# Fitting a minibinder to the copper chaperone PCu(A)C

A protein surface built from strands and loops poses a mixed chemical problem. Its apolar side chains offer packing, while its exposed backbone groups need hydrogen bonds to replace any water a partner displaces. Here a 75-residue binder meets such a surface on the copper chaperone PCu(A)C from Cereibacter changlensis. All structures and binding effects are computed, and none has been tested by experiment.

Target sequence: MRLVLFCLALLSTPALAEEHHHLAEAGGLRVLHAWTAATTGREADVFLRIENRGDEEAMLTGASVAEAGRVEIVGFGFQEGAEVWTRLPSLPIPAKITIELEPHSLALRLKDIGEPLEAGQHLDMVLEFGATRLPVEVEVGPAGATSHSHAGHDH

Starting binder: MPLSVRRRLPDPVAPYVHPARRRLRGRDFVVYALADGGEVTFFFTGASFLSDEDRERTADEVYPELLEVLRRRAQ

The two are predicted to dock like this:
Amino acid sequence: MRLVLFCLALLSTPALAEEHHHLAEAGGLRVLHAWTAATTGREADVFLRIENRGDEEAMLTGASVAEAGRVEIVGFGFQEGAEVWTRLPSLPIPAKITIELEPHSLALRLKDIGEPLEAGQHLDMVLEFGATRLPVEVEVGPAGATSHSHAGHDH
Amino acid sequence: MPLSVRRRLPDPVAPYVHPARRRLRGRDFVVYALADGGEVTFFFTGASFLSDEDRERTADEVYPELLEVLRRRAQ
């Protein structure tokens, strides 16, 4: 009996690529857990974690996504005692520091959204660190979500 | 609500964010001082180990740095 089956080739590569949906890297920069909430409105906030593992400050200067007319970097603040979000032209990220863009702190605000964002959808966003472009996949969670949930149900 | 500290500015300014790298009890973190109009808000991202007292003290340490930066930008 001389039945020899050849081992399967590396057809598993596409599955390994899918494991990177929530992680993006460029040089010393890593972006993780990008998410937003489903909405029928024309604005939505994208939240994520940025790790600067490099030796120099990184400057987040912008972002773009096909689903929105523009993306703004916004910071949570106060004016005359009222809570407001303020547009920032850039966000500096010191060397060897991890930051969180999260509700009531910092966000990437999508503006002029063309079509509703639906739970379960993924958006292809590009973050701009000066001349460096970093593609990031954004997960759209349930409407009203206030945190990233990778495996659970929202309430 | 995120944990933040507020201070008033002597003069109103256009929106500006100042990062301040700090180290406390062997841990590095960043404080973002967001100046807009006559107020500044200090955010302590990635620094849940800080007490309320730590945040207030850190804001007081960063505040004069922010004022110096704002003064230079106005020139």
């Amino acid at each position: 009996m001389r039945l020899v089956l050849f081992c399967l080739a590396l057809l598993s590569t596409p599955a390994l690529a899918e494991e990177h949906h929530h992680l993006a890297e460029a040089g010393g920069l890593r972006v993780l857990h990008a998410w937003t909430a489903a909405t029928t409105g024309r604005e939505a906030d994208v939240f994520l974690r940025i790790e600067n593992r490099g030796d120099e400050e990184a400057m987040l200067t912008g972002a773009s996504v096909a689903e929105a007319g523009r993306v703004e970097i916004v910071g949570f603040g106060f004016q005359e005692g009222a809570e407001v979000w303020t547009r920032l032209p850039s966000l500096p990220i010191p060397a060897k520091i991890t930051i969180e863009l999260e509700p009531h702190s910092l966000a990437l605000r999508l503006k002029d959204i063309g079509e509703p964002l639906e739970a379960g959808q993924h958006l292809d966003m590009v973050l701009e660190f000066g001349a460096t472009r970093l593609p990031v996949e954004v997960e759209v969670g349930p409407a009203g979500a206030t945190s990233h949930s990778h495996a659970g149900h929202d309430h | 609500m995120p944990l933040s500290v507020r201070r008033r500015l002597p003069d109103p300014v256009a929106p500006y964010v100042h990062p301040a790298r700090r180290r406390l009890r062997g841990r590095d973190f960043v404080v973002y001082a967001l100046a807009d109009g006559g107020e500044v808000t200090f955010f302590f991202t990635g620094a849940s180990f800080l007490s309320d007292e730590d945040r207030e003290r850190t804001a007081d340490e960063v505040y004069p740095e922010l004022l110096e930066v704002l003064r230079r930008r106005a020139q």

Each step edits the template, the best design so far, and is compared with it. Edited residues belong to the binder, and the residues they touch belong to the target.

## Aspartate 28 to valine

Asp28, in the binder's third strand, only grazes Ile97. With valine here, predicted affinity decreases sharply. No reliable bound arrangement emerges, and so faint a contact cannot explain the loss. This position may need a polar side chain for the binder's own structure.

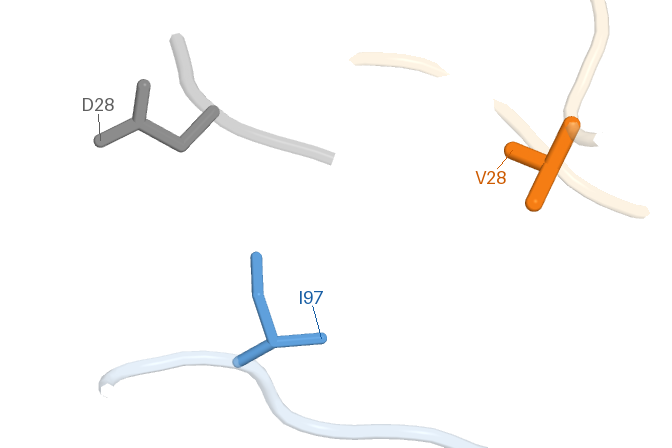
Aspartate 28 to valine near Ile97, overlaid on the template pose, with the old side chain gray, the new one orange and target residues blue. Here and below, any dashes link polar atoms that lie close in one sampled model; the discussion ignores those that don't recur across predictions.

## Valine 30 to proline

Val30, in the same strand, rests against Pro94 and Ile97. With proline, expected affinity is essentially unaltered. The ring touches Ile97 and Ile99, while binder Thr45 loses Ile99. One compact apolar group apparently substitutes for another, and the template stays.

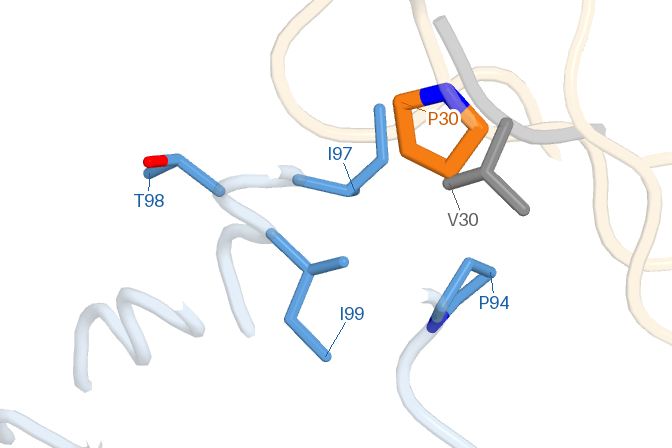
Valine 30 to proline, with target Pro94, Ile97, Thr98 and Ile99.

## Valine 30 to arginine and alanine 35 to proline

Both edits fall in the third strand, where Val30 meets Pro94 and Ile97 and Ala35 has no lasting contact. The complex is predicted to form far less readily. The model finds no convincing placement. Arginine brings charge to an apolar patch and proline removes a backbone hydrogen-bond donor, so either could be responsible.

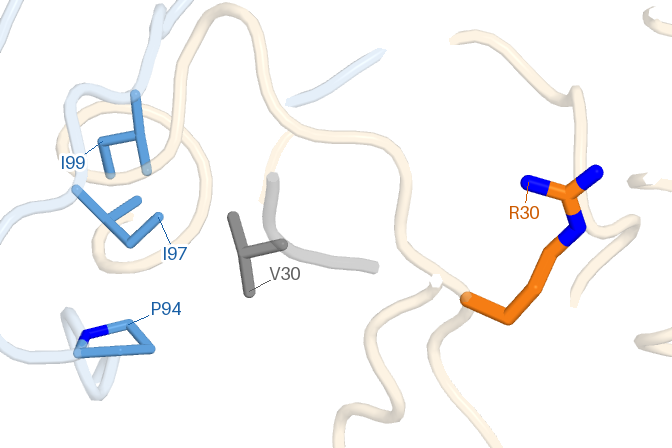
Valine 30 to arginine, overlaid on the template pose beside Pro94, Ile97 and Ile99.

## Arginine 6 to leucine and phenylalanine 43 to glutamate

Arg6, in the first strand, lies against Phe78, and Phe43, in the fourth, against Phe76 and Ser105. Modelling this pair suggests much poorer binding. The binder has no well-defined position. Burying a carboxylate in place of an aromatic ring is a plausible cause, although the edits are not separated.

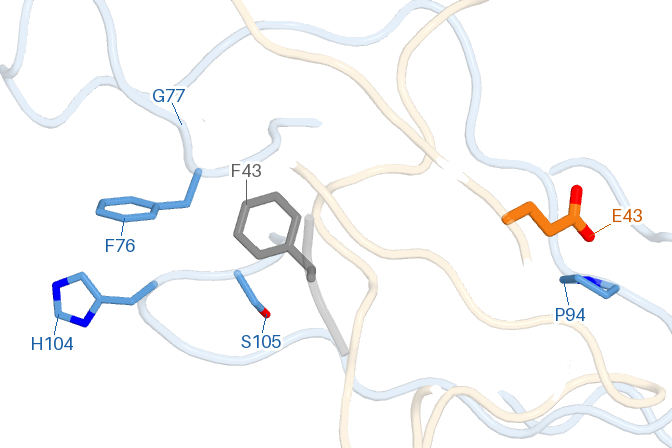
Phenylalanine 43 to glutamate, overlaid on the template pose with Phe76, Gly77, Pro94, His104 and Ser105.

## Proline 15 to tyrosine

Pro15 sits in a loop, touching Thr86. Should the binder carry tyrosine, its affinity is expected to hold about steady. Tyr15 packs against Leu88 and Pro89 and hydrogen-bonds to the Ser90 backbone. The binder shifts, bringing its Phe43 onto Gly75, Thr86 and Leu88, while its Arg6, Val30 and Leu34 lose contacts. Gains and losses seem to cancel, and the edit is not kept.

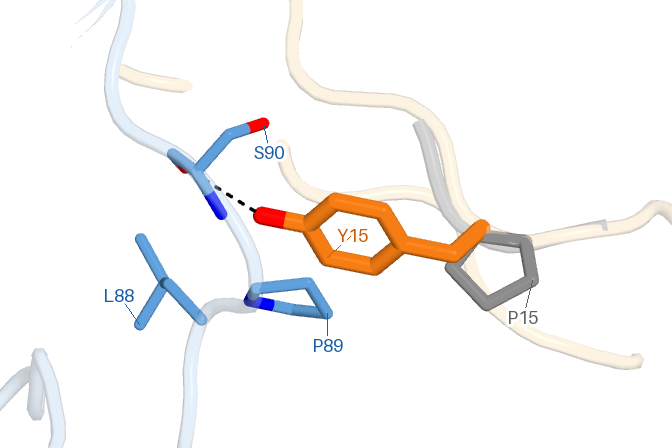
Proline 15 to tyrosine beside Leu88, Pro89 and Ser90, with the old binder laid onto the new pose.

## Leucine 34 to asparagine

Leu34, in the third strand, contacts Gly75 and Leu88. Following the edit, the complex is predicted to be much more stable, and this design becomes the template.

Asn34 retains Leu88 and hydrogen-bonds to the Arg87 backbone. The binder moves, so that its Val17 reaches Pro89 and its Phe43 reaches Gly75 and Thr86, while its Arg6, Pro15 and Arg21 give up contacts. Replacing leucine may allow a better overall fit, though Phe43 gains similar contacts in the preceding step without net benefit.

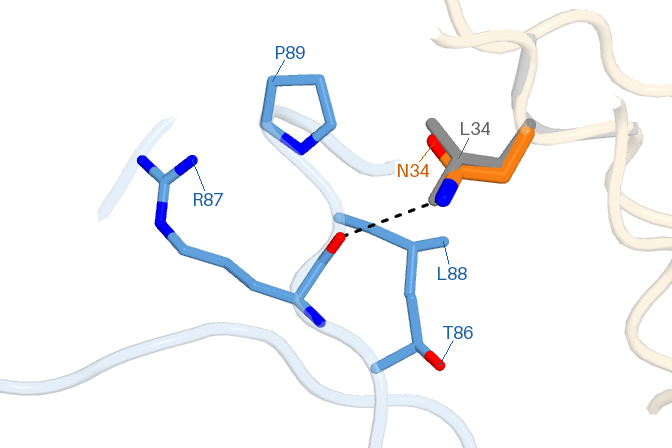
Leucine 34 to asparagine beside target residues Thr86 to Pro89, with the old binder laid onto the new pose.

## Valine 17 to alanine

Val17, in the second strand, nestles against Leu88, Pro89 and Pro92. Relative to the new template, computed affinity falls steeply. Alanine merely brushes these residues and Ser90, and binder Asn34 loses its bond to Arg87. A lone methyl group is probably too small to fill this apolar space.

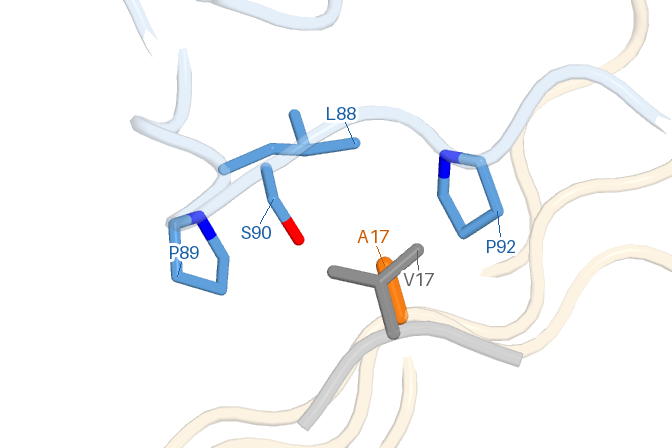
Valine 17 to alanine, facing Leu88, Pro89, Ser90 and Pro92.

## Proline 2 to threonine

Pro2, in the N-terminal loop, makes no persistent contact in this template. Predicted affinity with threonine is unaltered, so the template stands. Thr2 also stays clear of the target. Binder Asn34 again loses its bond to Arg87, which suggests that this bond alone does not explain the earlier gain.

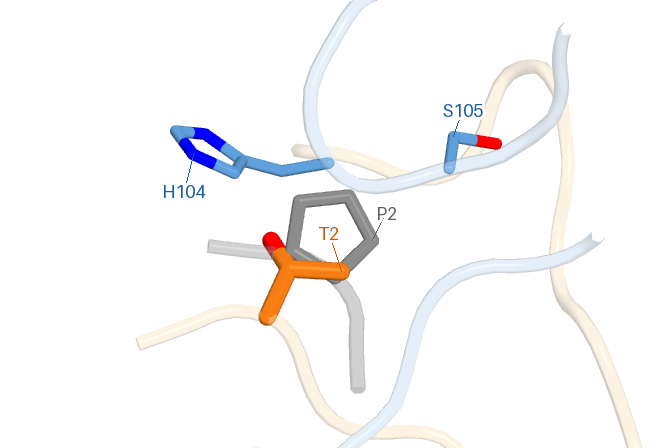
Proline 2 to threonine, with target His104 and Ser105.

## Methionine 1 to aspartate and serine 4 to threonine

In the same loop, Met1 skims Phe78, and Ser4 skims Phe76, Gly77 and Phe78. The edited binder is expected to form its complex about as readily, and neither edit is kept. Asp1 packs against Phe78, whose backbone now hydrogen-bonds with binder Thr4 and Pro2. The cost of stripping water from polar side chains may offset these additions.

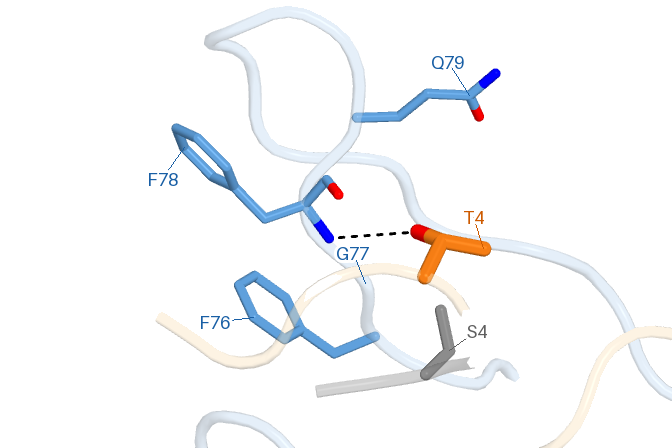
Serine 4 to threonine, alongside Phe76, Gly77, Phe78 and Gln79.

## Methionine 1 to histidine and asparagine 34 to phenylalanine

Met1 lies loosely by Phe78, while Asn34 touches Leu88 and bonds to the Arg87 backbone. The calculation suggests better binding, and both edits enter the template.

His1 remains marginal, whereas Phe34 gives up the hydrogen bond and spreads across Thr86, Leu88 and Pro89. Elsewhere, binder Pro2 gains Phe78, Val30 gains Ile97, Arg21 recovers a bond to the Ala95 backbone, and Val17 loses Leu88. Broad aromatic packing is a plausible contributor, but neither edit is tested alone.

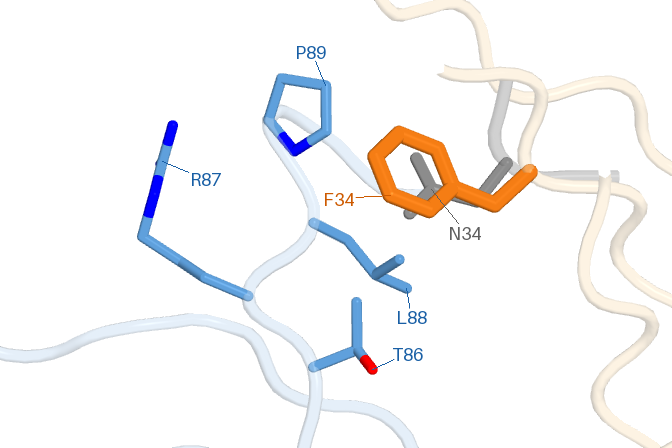
Asparagine 34 to phenylalanine, with Thr86, Arg87, Leu88 and Pro89.

## Phenylalanine 43 to proline

Binder Phe43 now contacts Gly75, Phe76, Thr86 and Leu88. With proline in its place, affinity is predicted to fall drastically. No dependable complex is obtained. Proline removes the aromatic surface and may also distort the fourth strand. The earlier glutamate variant likewise lacks this ring, consistent with an anchoring role.

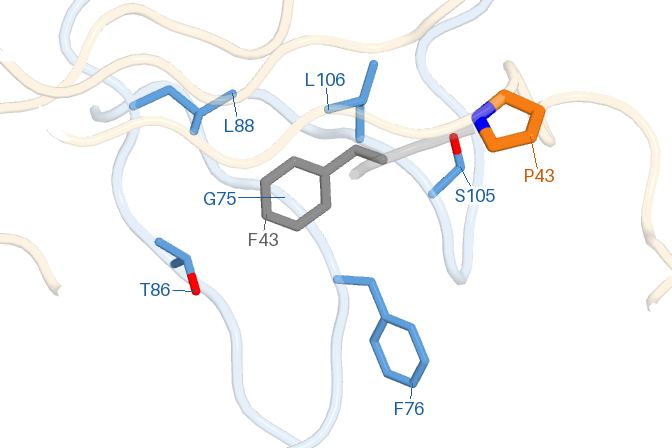
Phenylalanine 43 to proline, overlaid on the template pose with Gly75, Phe76, Thr86, Leu88, Ser105 and Leu106.

## Arginine 21 to glutamate

Arg21, in the second strand, bonds to the Ala95 backbone and leans on Ile97. Following the edit, the modelled complex is about equally stable, and arginine stays. Glu21 keeps the packing without the bond, while binder Pro2 and Val30 lose contacts. Neither the positive charge nor that bond appears essential.

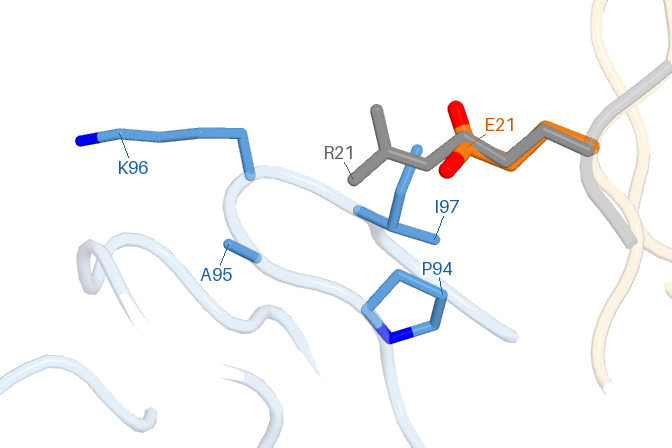
Arginine 21 to glutamate, near Pro94, Ala95, Lys96 and Ile97.

## Threonine 45 to valine

Thr45, in the fourth strand, packs against Ile99 and Leu106 and bonds to the Glu100 backbone. Predicted affinity is maintained, and the template is unchanged. Valine, similar in shape, preserves the packing but lacks the hydroxyl and the bond. Binder Phe44 and Arg21 also lose hydrogen bonds, and Val30 leaves Ile97. Apolar contact may suffice here.

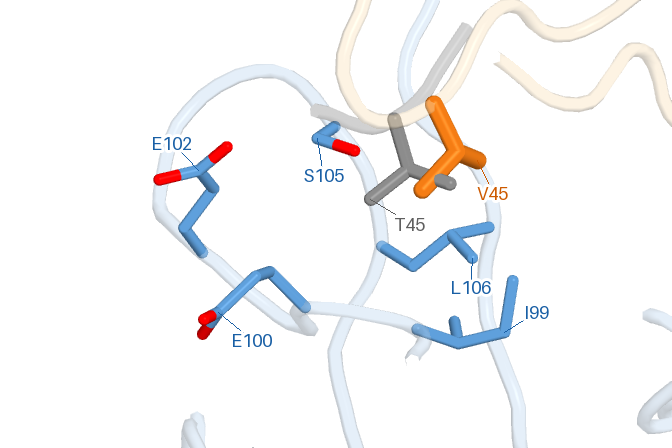
Threonine 45 to valine, with Ile99, Glu100, Glu102, Ser105 and Leu106.

## Aspartate 28 to glutamate and threonine 45 to valine

Asp28 now has no regular partner, while Thr45 engages Ile99, Glu100 and Leu106. Expected affinity is about the same, and neither edit is adopted. Glu28 just reaches Ile97, and Val45 holds only Leu106. Binder Arg6 gains Gln79 as Pro2, Leu3 and Val30 shed contacts. Tolerance of glutamate, unlike valine on an earlier template, fits a preference for polarity at position 28.

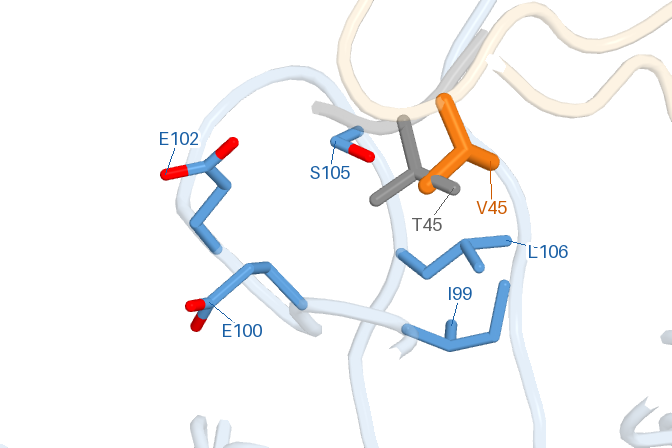
Threonine 45 to valine in the double variant, with Ile99, Glu100, Glu102, Ser105 and Leu106.

## Threonine 45 to isoleucine

The edit again replaces the residue that meets Ile99, Glu100 and Leu106. The complex is predicted to form about as readily, so threonine stays. Ile45 touches only Leu106. Binder Leu3 moves from His104 to Phe78 and Arg6 bonds to Gln79, while Pro2 and Val30 lose contacts. The extra carbon seems to find no additional surface.

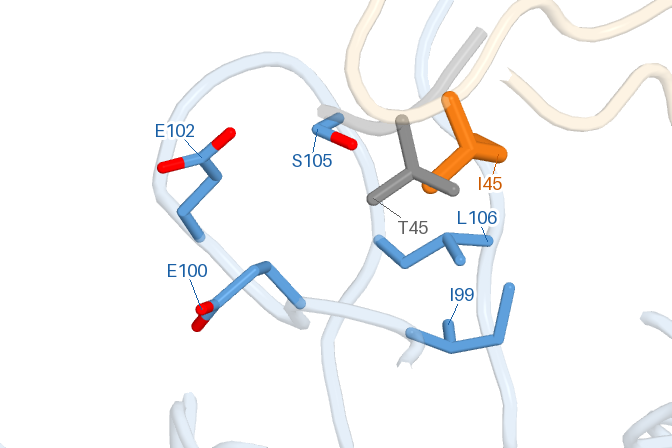
Threonine 45 to isoleucine, with Ile99, Glu100, Glu102, Ser105 and Leu106.

## Serine 4 to alanine

Ser4, in the N-terminal loop, only brushes Phe76, Gly77 and Phe78. Modelling suggests better binding, and the edit is kept.

Ala4 packs against Gly77 and forms a main-chain hydrogen bond with Phe78. Binder His1 settles against Phe76, Phe78 and His104, although Pro2, Leu3 and Arg21 lose contacts. Threonine, tried alongside Asp1, also makes the main-chain bond but brings no net gain. A small side chain with no hydroxyl to desolvate may therefore be what suits this close approach to glycine.

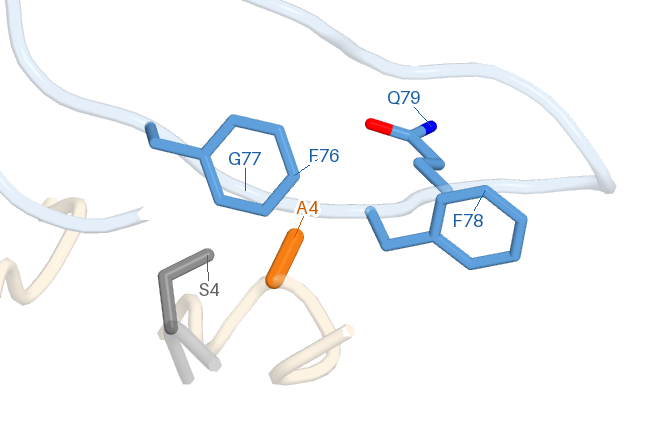
Serine 4 to alanine, alongside Phe76, Gly77, Phe78 and Gln79.

## What the target wants from a binder

The best design carries His1, Ala4 and Phe34. It is predicted to bind far better than the starting design, with a confidently modelled interface.

Final binder: HPLAVRRRLPDPVAPYVHPARRRLRGRDFVVYAFADGGEVTFFFTGASFLSDEDRERTADEVYPELLEVLRRRAQ

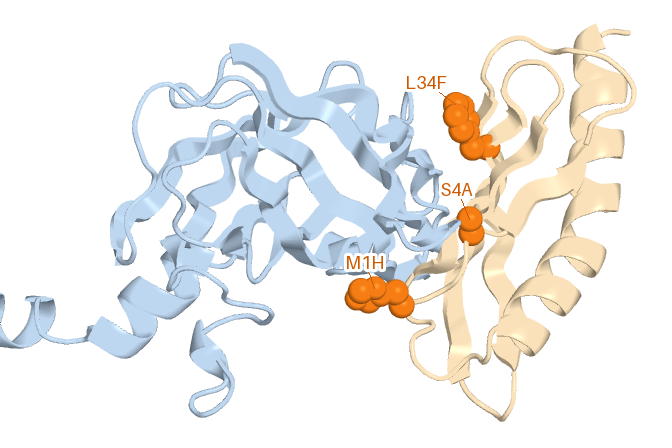
The final complex, with the target pale blue, the binder pale orange and side chains that differ from the start as orange spheres.

The predictions favor apolar packing along the target's Thr86 to Pro92 stretch. Binder position 17 needs more bulk than alanine, and position 43 suits an aromatic ring over Gly75, Phe76, Thr86 and Leu88. At position 34, asparagine outperforms leucine, and phenylalanine, paired with His1, does better still. Binder Tyr32, never edited, packs against Leu91, Pro92 and Leu106 and bonds to the Pro92 backbone. Near the N-terminus, the models favor a small apolar residue at position 4, with the main chain bonded to target Phe78.

Other binder positions appear more forgiving: 21 accepts either charge, 30 takes valine or proline, and 45 takes threonine, valine or isoleucine. The predictions argue against valine at 28, alanine at 17 and proline at 43, and against the pairs Arg30 with Pro35 and Leu6 with Glu43. An added hydrogen bond does not by itself ensure better predicted binding at this site.